Scientist: The target is a bacterial ADP-ribose pyrophosphatase: MRGGRNEVVEEYQHLIERGLTQESIYRGQLLKLRVDTVALPNGETAQREIVEHPGAVAAVPVTEDDQVIMVRQFRYPINQITIEIPAGKLEFGEEPETALKRELAEETGLKAGKIQLLGEFYSAPGFSNEKILVYLVRELSPQVITEKTDSEEFLEPVKIPLDEALRMAADGRLRDAKTIIGLNWAKAALRE

The starting minibinder is: MSSSEEKFVKQAEKVFKKLLEDGDPKLVKRYLRFFKVFLGEDHPELYKEMLEEFKEFLKKKKKK

Predicted complex (target, then binder):
Amino acid sequence: MRGGRNEVVEEYQHLIERGLTQESIYRGQLLKLRVDTVALPNGETAQREIVEHPGAVAAVPVTEDDQVIMVRQFRYPINQITIEIPAGKLEFGEEPETALKRELAEETGLKAGKIQLLGEFYSAPGFSNEKILVYLVRELSPQVITEKTDSEEFLEPVKIPLDEALRMAADGRLRDAKTIIGLNWAKAALRE
Amino acid sequence: MSSSEEKFVKQAEKVFKKLLEDGDPKLVKRYLRFFKVFLGEDHPELYKEMLEEFKEFLKKKKKK
């Protein structure tokens, strides 16, 4: 149709891969690994190794005096201590804001009076469908958590001036993608 | 101290008192780590009082 618009898929058909078969390889506590056979745009086939992830939420908790609350933790896969914004994976059937409130409380002991979705991004789309939703949270106050906290998480909260955290993101002292993205998105949102 | 900071501090005090009343030492200890971050520099005397109350709480538990 000369007067209509092409859908993005139709416009980029020369890039599209079509799933043919799927094979489950591993089902862990967090991740599921599968291998798909796909049809390439040139008609040949290829294999795609895919890590399924349930998705995650992350909070940028900013105080009224422009401090950001983050957590220090050990990340075994990279064998490093990191400083990160609070985050956690979605549980089965859980709404993102419910997960956000739960993770904020568990990791920082805080609740938020104001919650704003900043955006979402894919952490590693070359091999995983992990999507992370990032929220700015404000109007922070302490709350009592009545349920048992998972004994396998060991986090240390920290409070850092937002501008210092942004400098740490810019100069490589912060190396966690959601933290770098979240701090910058929060700064942009606070300017508006 | 700002009005919102006063509210934060009062809420922290309420939370701490509730934690002591509930009587779970592991949970109280976890929250003392949060309060160290939120109060330790800006309200050091309050945080010190919380630590002393926790020590007394532990002494009462051990006496039985």

Colleague: Every structure and binding outcome here is computed, not measured.

Scientist: Should I expect K18→E, R30→F and F38→M in the binder to boost binding?

Colleague: No, a decline is predicted. Binder F30 lies against target E107, T108 and K148 but loses arginine's hydrogen bond to the target's E106 backbone. M38 trades target L110 for K159, while E18 still touches target V144. The lost bond and aromatic contact may both matter. The starting design remains the baseline.

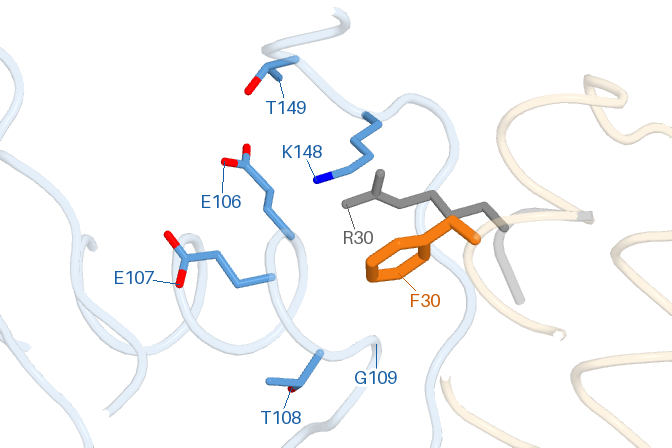
R30→F near target E106, E107, T108 and K148, with the old side chain gray, the new one orange and target residues blue. Only one of the repeated predictions is pictured each time, with dashes for its possible hydrogen bonds; the text counts only contacts that most of the models share.

Scientist: D22→Q: good idea or bad idea for binding?

Colleague: Neither, really. Predicted binding holds steady. Binder D22, in the first helix, has no lasting hold on the target, and glutamine only grazes target V144. The baseline keeps aspartate.

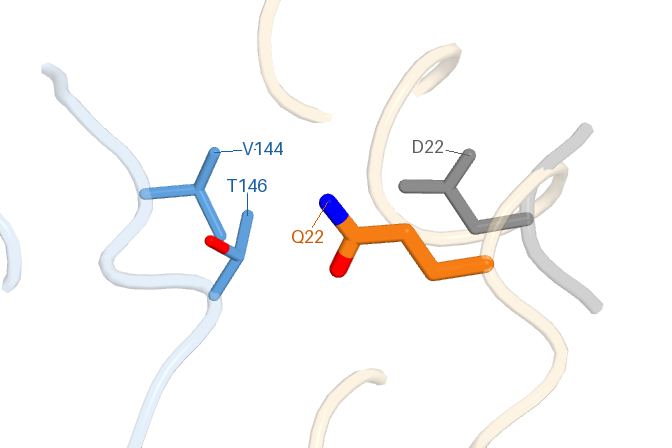
D22→Q with target V144 and T146.

Scientist: Is binding worse or better with F34→W?

Colleague: Better, by prediction. This second-helix position already rests against target E107, T108, G109 and P157. Tryptophan also reaches target E106 and I145 and hydrogen-bonds to the E107 backbone. Its larger ring probably fills the site more fully, and offers an NH donor that phenylalanine lacks. This variant becomes the baseline.

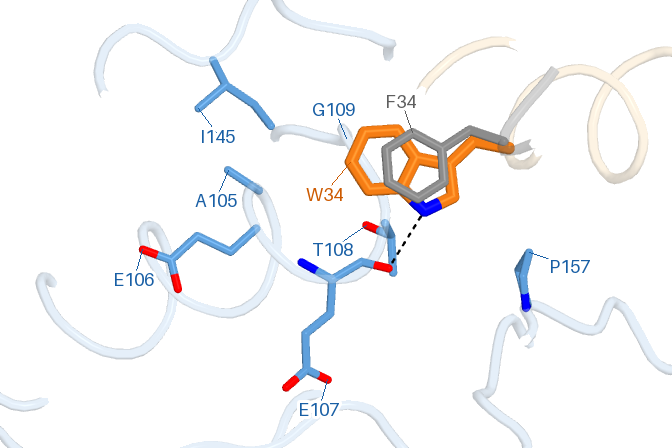
F34→W with target E106, E107, T108, G109, I145 and P157.

Scientist: Should I expect a boost from Q11→T?

Colleague: No, expect no change. The shorter threonine still touches target P142 but gives up glutamine's hydrogen bond to its backbone, so that bond seems dispensable here. The baseline keeps Q11.

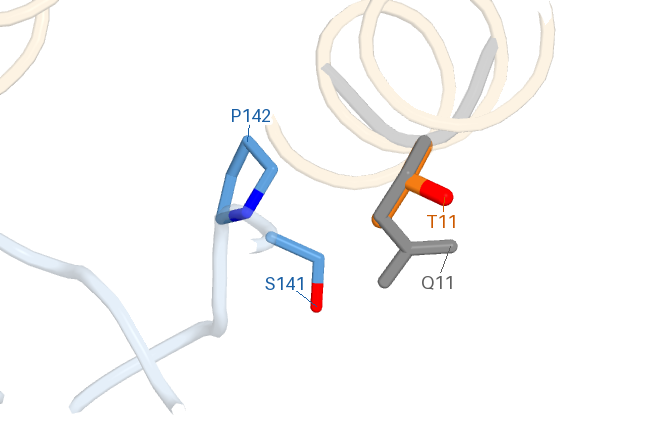
Q11→T with target S141 and P142.

Scientist: With W34 in place, is D22→Q a good idea or a bad one?

Colleague: Neither; modelled binding holds steady. Glutamine brushes target V144 and I145, apparently too lightly to matter, and is not carried forward.

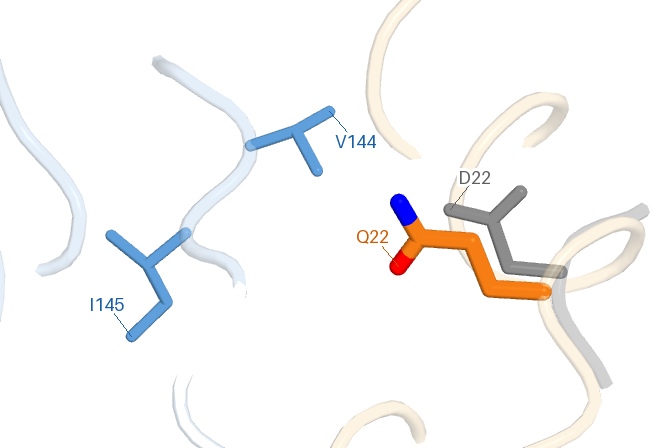
D22→Q with target V144 and I145.

Scientist: Is binding worse or better with Y31→H?

Colleague: Neither; it is predicted to be about the same. Histidine loses tyrosine's snug contact with target Q143, yet still hydrogen-bonds to the backbone of Q143 and I145 and leans against I145. A smaller polar ring seems able to do the job. The baseline keeps Y31.

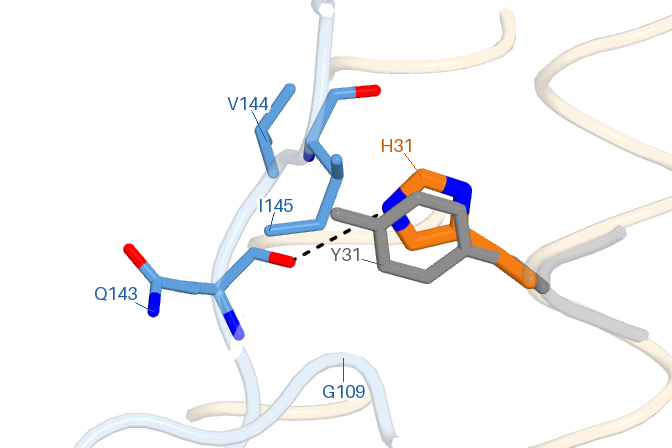
Y31→H with target Q143, V144 and I145.

Scientist: Should I expect S4→E with Y31→R to boost binding?

Colleague: No, expect a decline. Flexible R31 only skims target I145 and T149, losing the backbone bonds that both rings make. Binder R30 and W34 lose their bonds to the target backbone too. E4 sits against target E64, bringing like charges together. Either change could be responsible, and neither is kept.

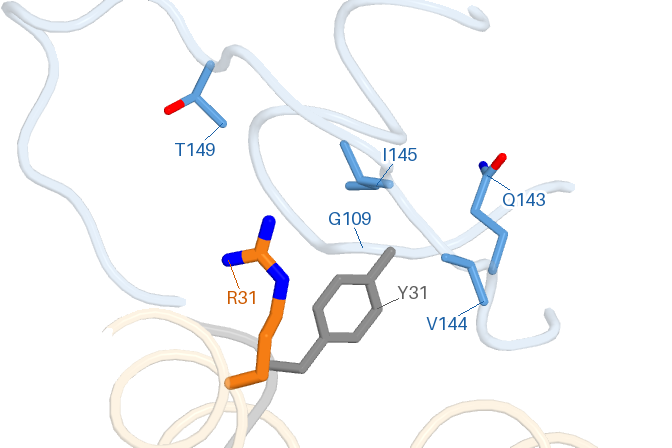
Y31→R with target Q143, I145 and T149.

Scientist: V15→T, L19→M and D24→P: good idea or bad?

Colleague: Bad idea; predicted binding drops sharply. Binder V15 covers target P142, Q143 and V144, whereas the more polar threonine holds only V144, and binder Q11 loses its backbone bond. M19 hardly reaches the target, and P24, in the binder's loop, makes no lasting contact. Poorer nonpolar coverage or a stiffened loop might explain it. The baseline stands.

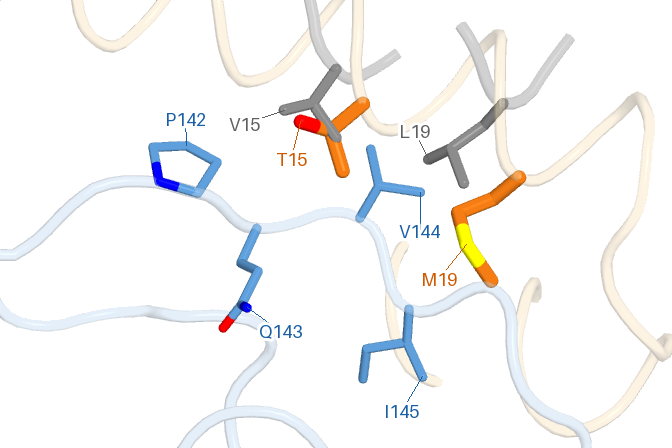
V15→T and L19→M with target P142, Q143, V144 and I145.

Scientist: Is binding worse or better with V37→T?

Colleague: Much worse, in the prediction, and the binder cannot be placed reliably. Valine nestles against the target strand at P157, V158 and K159. Threonine has nearly the same shape but swaps a methyl for a hydroxyl, suggesting that this spot needs a nonpolar side chain. V37 stays.

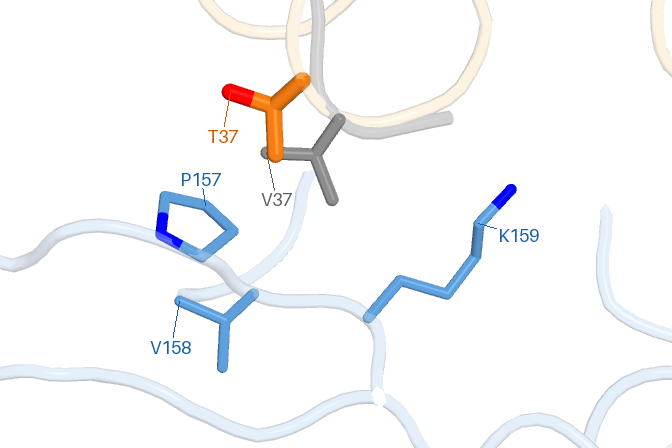
V37→T with target P157, V158 and K159.

Scientist: Should I expect a boost from A12→L, R33→F and W34→S?

Colleague: No, expect a steep decline, with no trustworthy bound arrangement. Serine removes the ring that spans target E106 through G109, I145 and P157. That is a plausible cause, but binder positions 12 and 33, previously just brushing target P142 and P157, change too. None is kept.

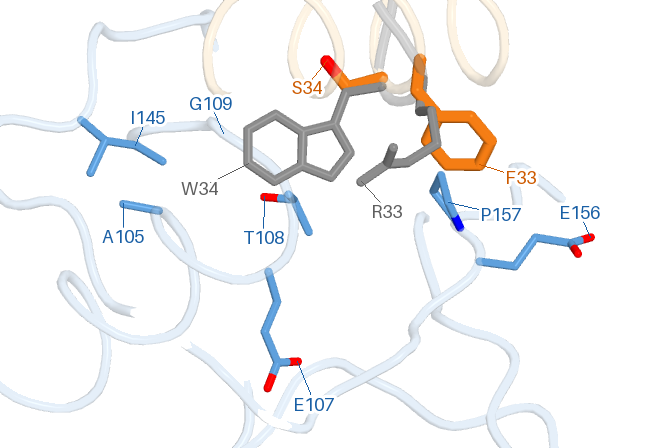
W34→S and R33→F laid onto the baseline's pose, with target E107, T108, G109, I145 and P157.

Scientist: K26→S with F38→Y: good idea or bad?

Colleague: Good idea; computed affinity rises. Tyrosine keeps the ring against hydrophobic target I69 and L110 and adds a hydrogen bond to the T108 backbone. Binder position 26 has no persistent target contact either way, so the new hydroxyl is the likelier explanation, though it is not tested alone. Both changes enter the baseline.

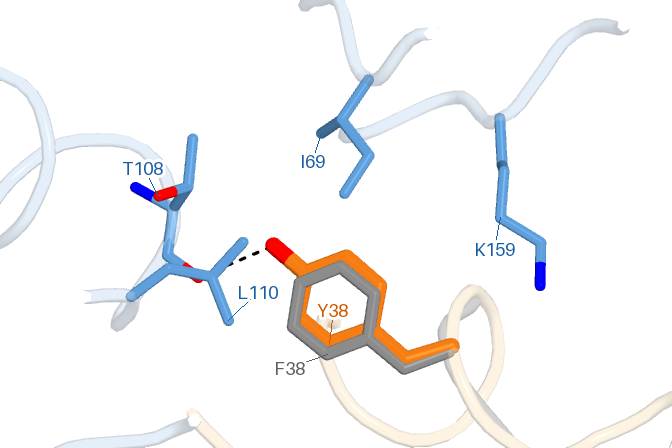
F38→Y with target I69, T108 and L110.

Scientist: Is binding worse or better with K18→R, L27→E and R30→N?

Colleague: Far worse, as modelled. Short N30 loses arginine's hydrogen bonds to target T149 and the E106 backbone. Charged E27 gives up leucine's contact with target I145, and R18 loosens from target V144. All three lose contact, so the blame cannot be divided. The baseline stands.

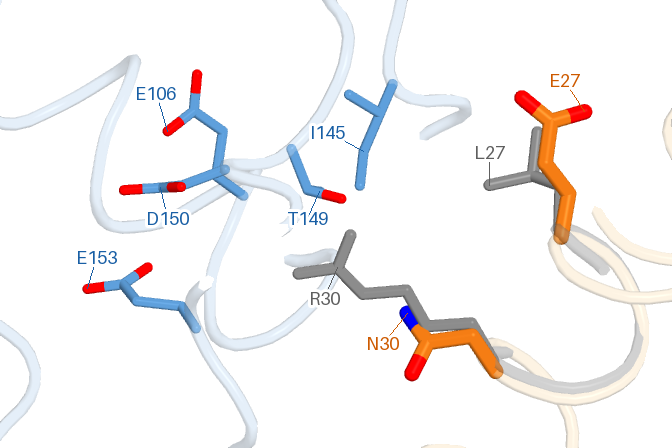
R30→N and L27→E with target E106, I145 and T149.

Scientist: Should I expect F8→K, Q11→N and V15→L to boost binding?

Colleague: No, a large decline is predicted, and the binder's placement becomes uncertain. Binder F8 lies across target L110, L140, S141 and P142, a largely nonpolar patch that probably suits lysine poorly. The other changes also alter the helix face meeting target P142. None is adopted.

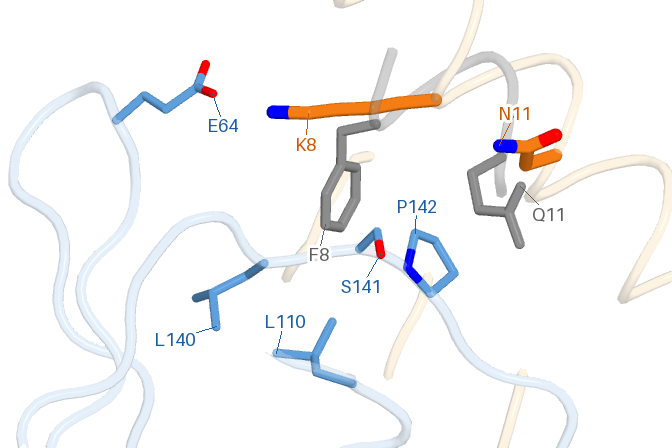
F8→K and Q11→N with target L110, L140, S141 and P142.

Scientist: F8→L, Q11→F and R30→S: good idea or bad?

Colleague: Bad idea; predicted binding falls steeply, with no dependable pose to inspect. Leucine may cover less of that patch, F11 could crowd target P142, and S30 is probably too short for arginine's bonds. These are only inferences, and the baseline stands.

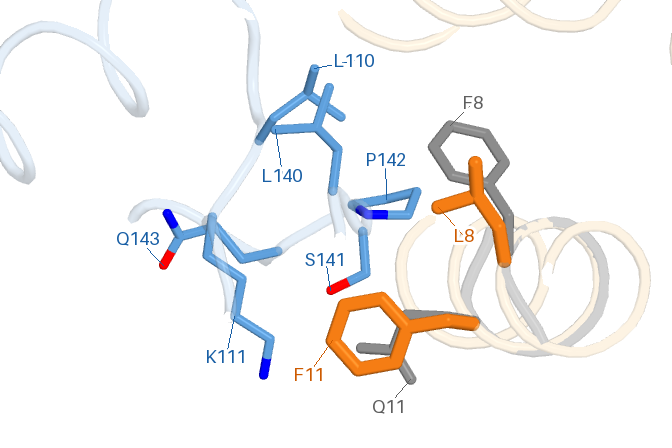
F8→L and Q11→F laid onto the baseline's pose, with target L110, L140, S141 and P142.

Scientist: On the baseline with S26 and Y38, is binding worse or better with D22→Q?

Colleague: Neither; the prediction is essentially unchanged. Both side chains merely graze target V144, consistent with a position on the interface's rim. D22 stays.

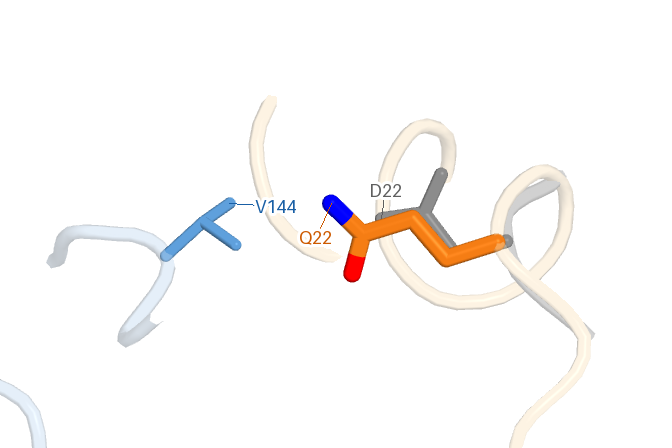
D22→Q with target V144.

Scientist: Should I expect a boost from V15→W with V37→I?

Colleague: No, expect a large decline. W15 keeps valine's contacts and even hydrogen-bonds to the target's P142 backbone, but binder Q11 loses that bond, and binder K18 and L27 lose target V144 and I145. I37 holds target P157 but loses V158 and K159. Extra bulk at either position may disturb the fit, so both valines stay.

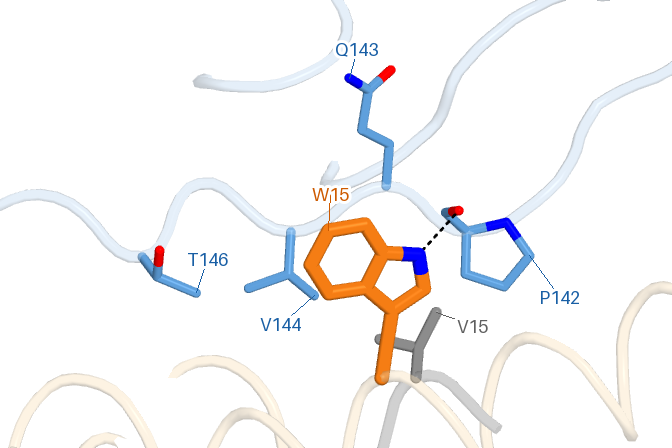
V15→W with target P142, Q143 and V144.

Scientist: L19→V, L27→I and Y31→H: good idea or bad?

Colleague: Good idea; predicted affinity rises. V19 settles against target V144, and I27 shifts from target I145 to T146, E147 and K148. H31 keeps the backbone bonds and adds contact with target V144. Binder D24 gains a salt bridge to target K148, and binder R30 a bond to the target's E147 backbone. Y31→H alone was neutral earlier, so the combination seems to grip this target loop better. All three join the baseline.

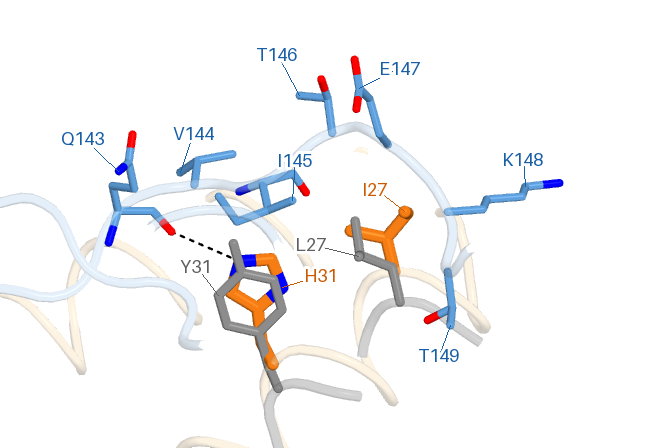
Y31→H and L27→I with target Q143, V144, I145, T146, E147 and K148.

Scientist: Is binding worse or better with Y38→K?

Colleague: Far worse, by prediction. Lysine gives up the ring's contacts with target I69 and L110 and the bond to the T108 backbone. It also puts a positive charge near target K159, which probably repels it. Y38 stays.

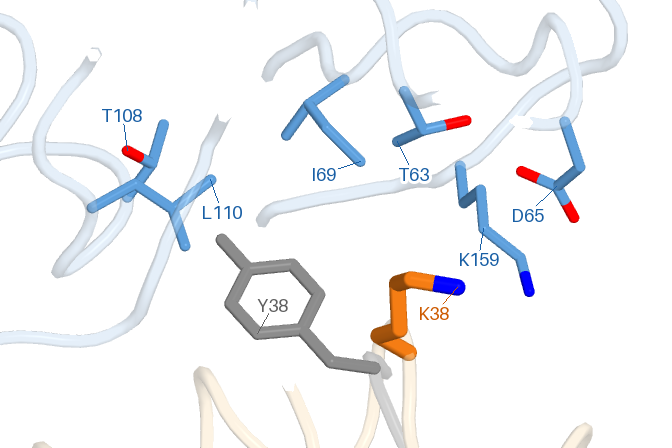
Y38→K with target I69, T108, L110 and K159.

Scientist: Which design comes out best overall?

Colleague: The baseline carrying L19→V, K26→S, L27→I, Y31→H, F34→W and F38→Y. It is predicted to bind far better than the starting design, with a confidently modelled interface.

Its sequence is: MSSSEEKFVKQAEKVFKKVLEDGDPSIVKRHLRWFKVYLGEDHPELYKEMLEEFKEFLKKKKKK

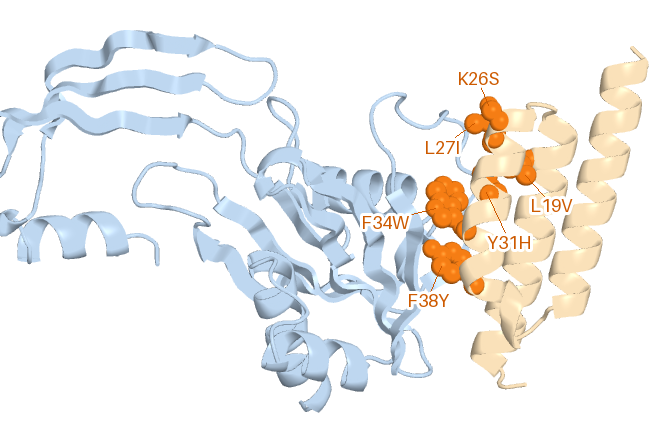
The final complex, with the target pale blue, the binder pale orange and side chains differing from the start as orange spheres.

Scientist: What does this target want from a binder?

Colleague: The predictions favor rings that also hydrogen-bond to the target backbone: binder W34 at target E107, Y38 at T108, and histidine or tyrosine at binder position 31 against target Q143 and I145. They favor nonpolar contacts around these: binder F8 over target L110 and P142, V15 and V19 at target V144, I27 along the same target loop, and V37 on the target's P157 strand. Long binder R30 reaches the target backbone, while binder D24 and D42 pair with target K148 and K159. Binder positions 11 and 22 tolerate the polar swaps tested alone.

The clearest things to avoid are a polar side chain at binder position 37 and a positive charge at 38. Replacing binder F8, V15 or R30, or shrinking W34 to serine, also looks unfavorable, though that evidence comes only from combined changes.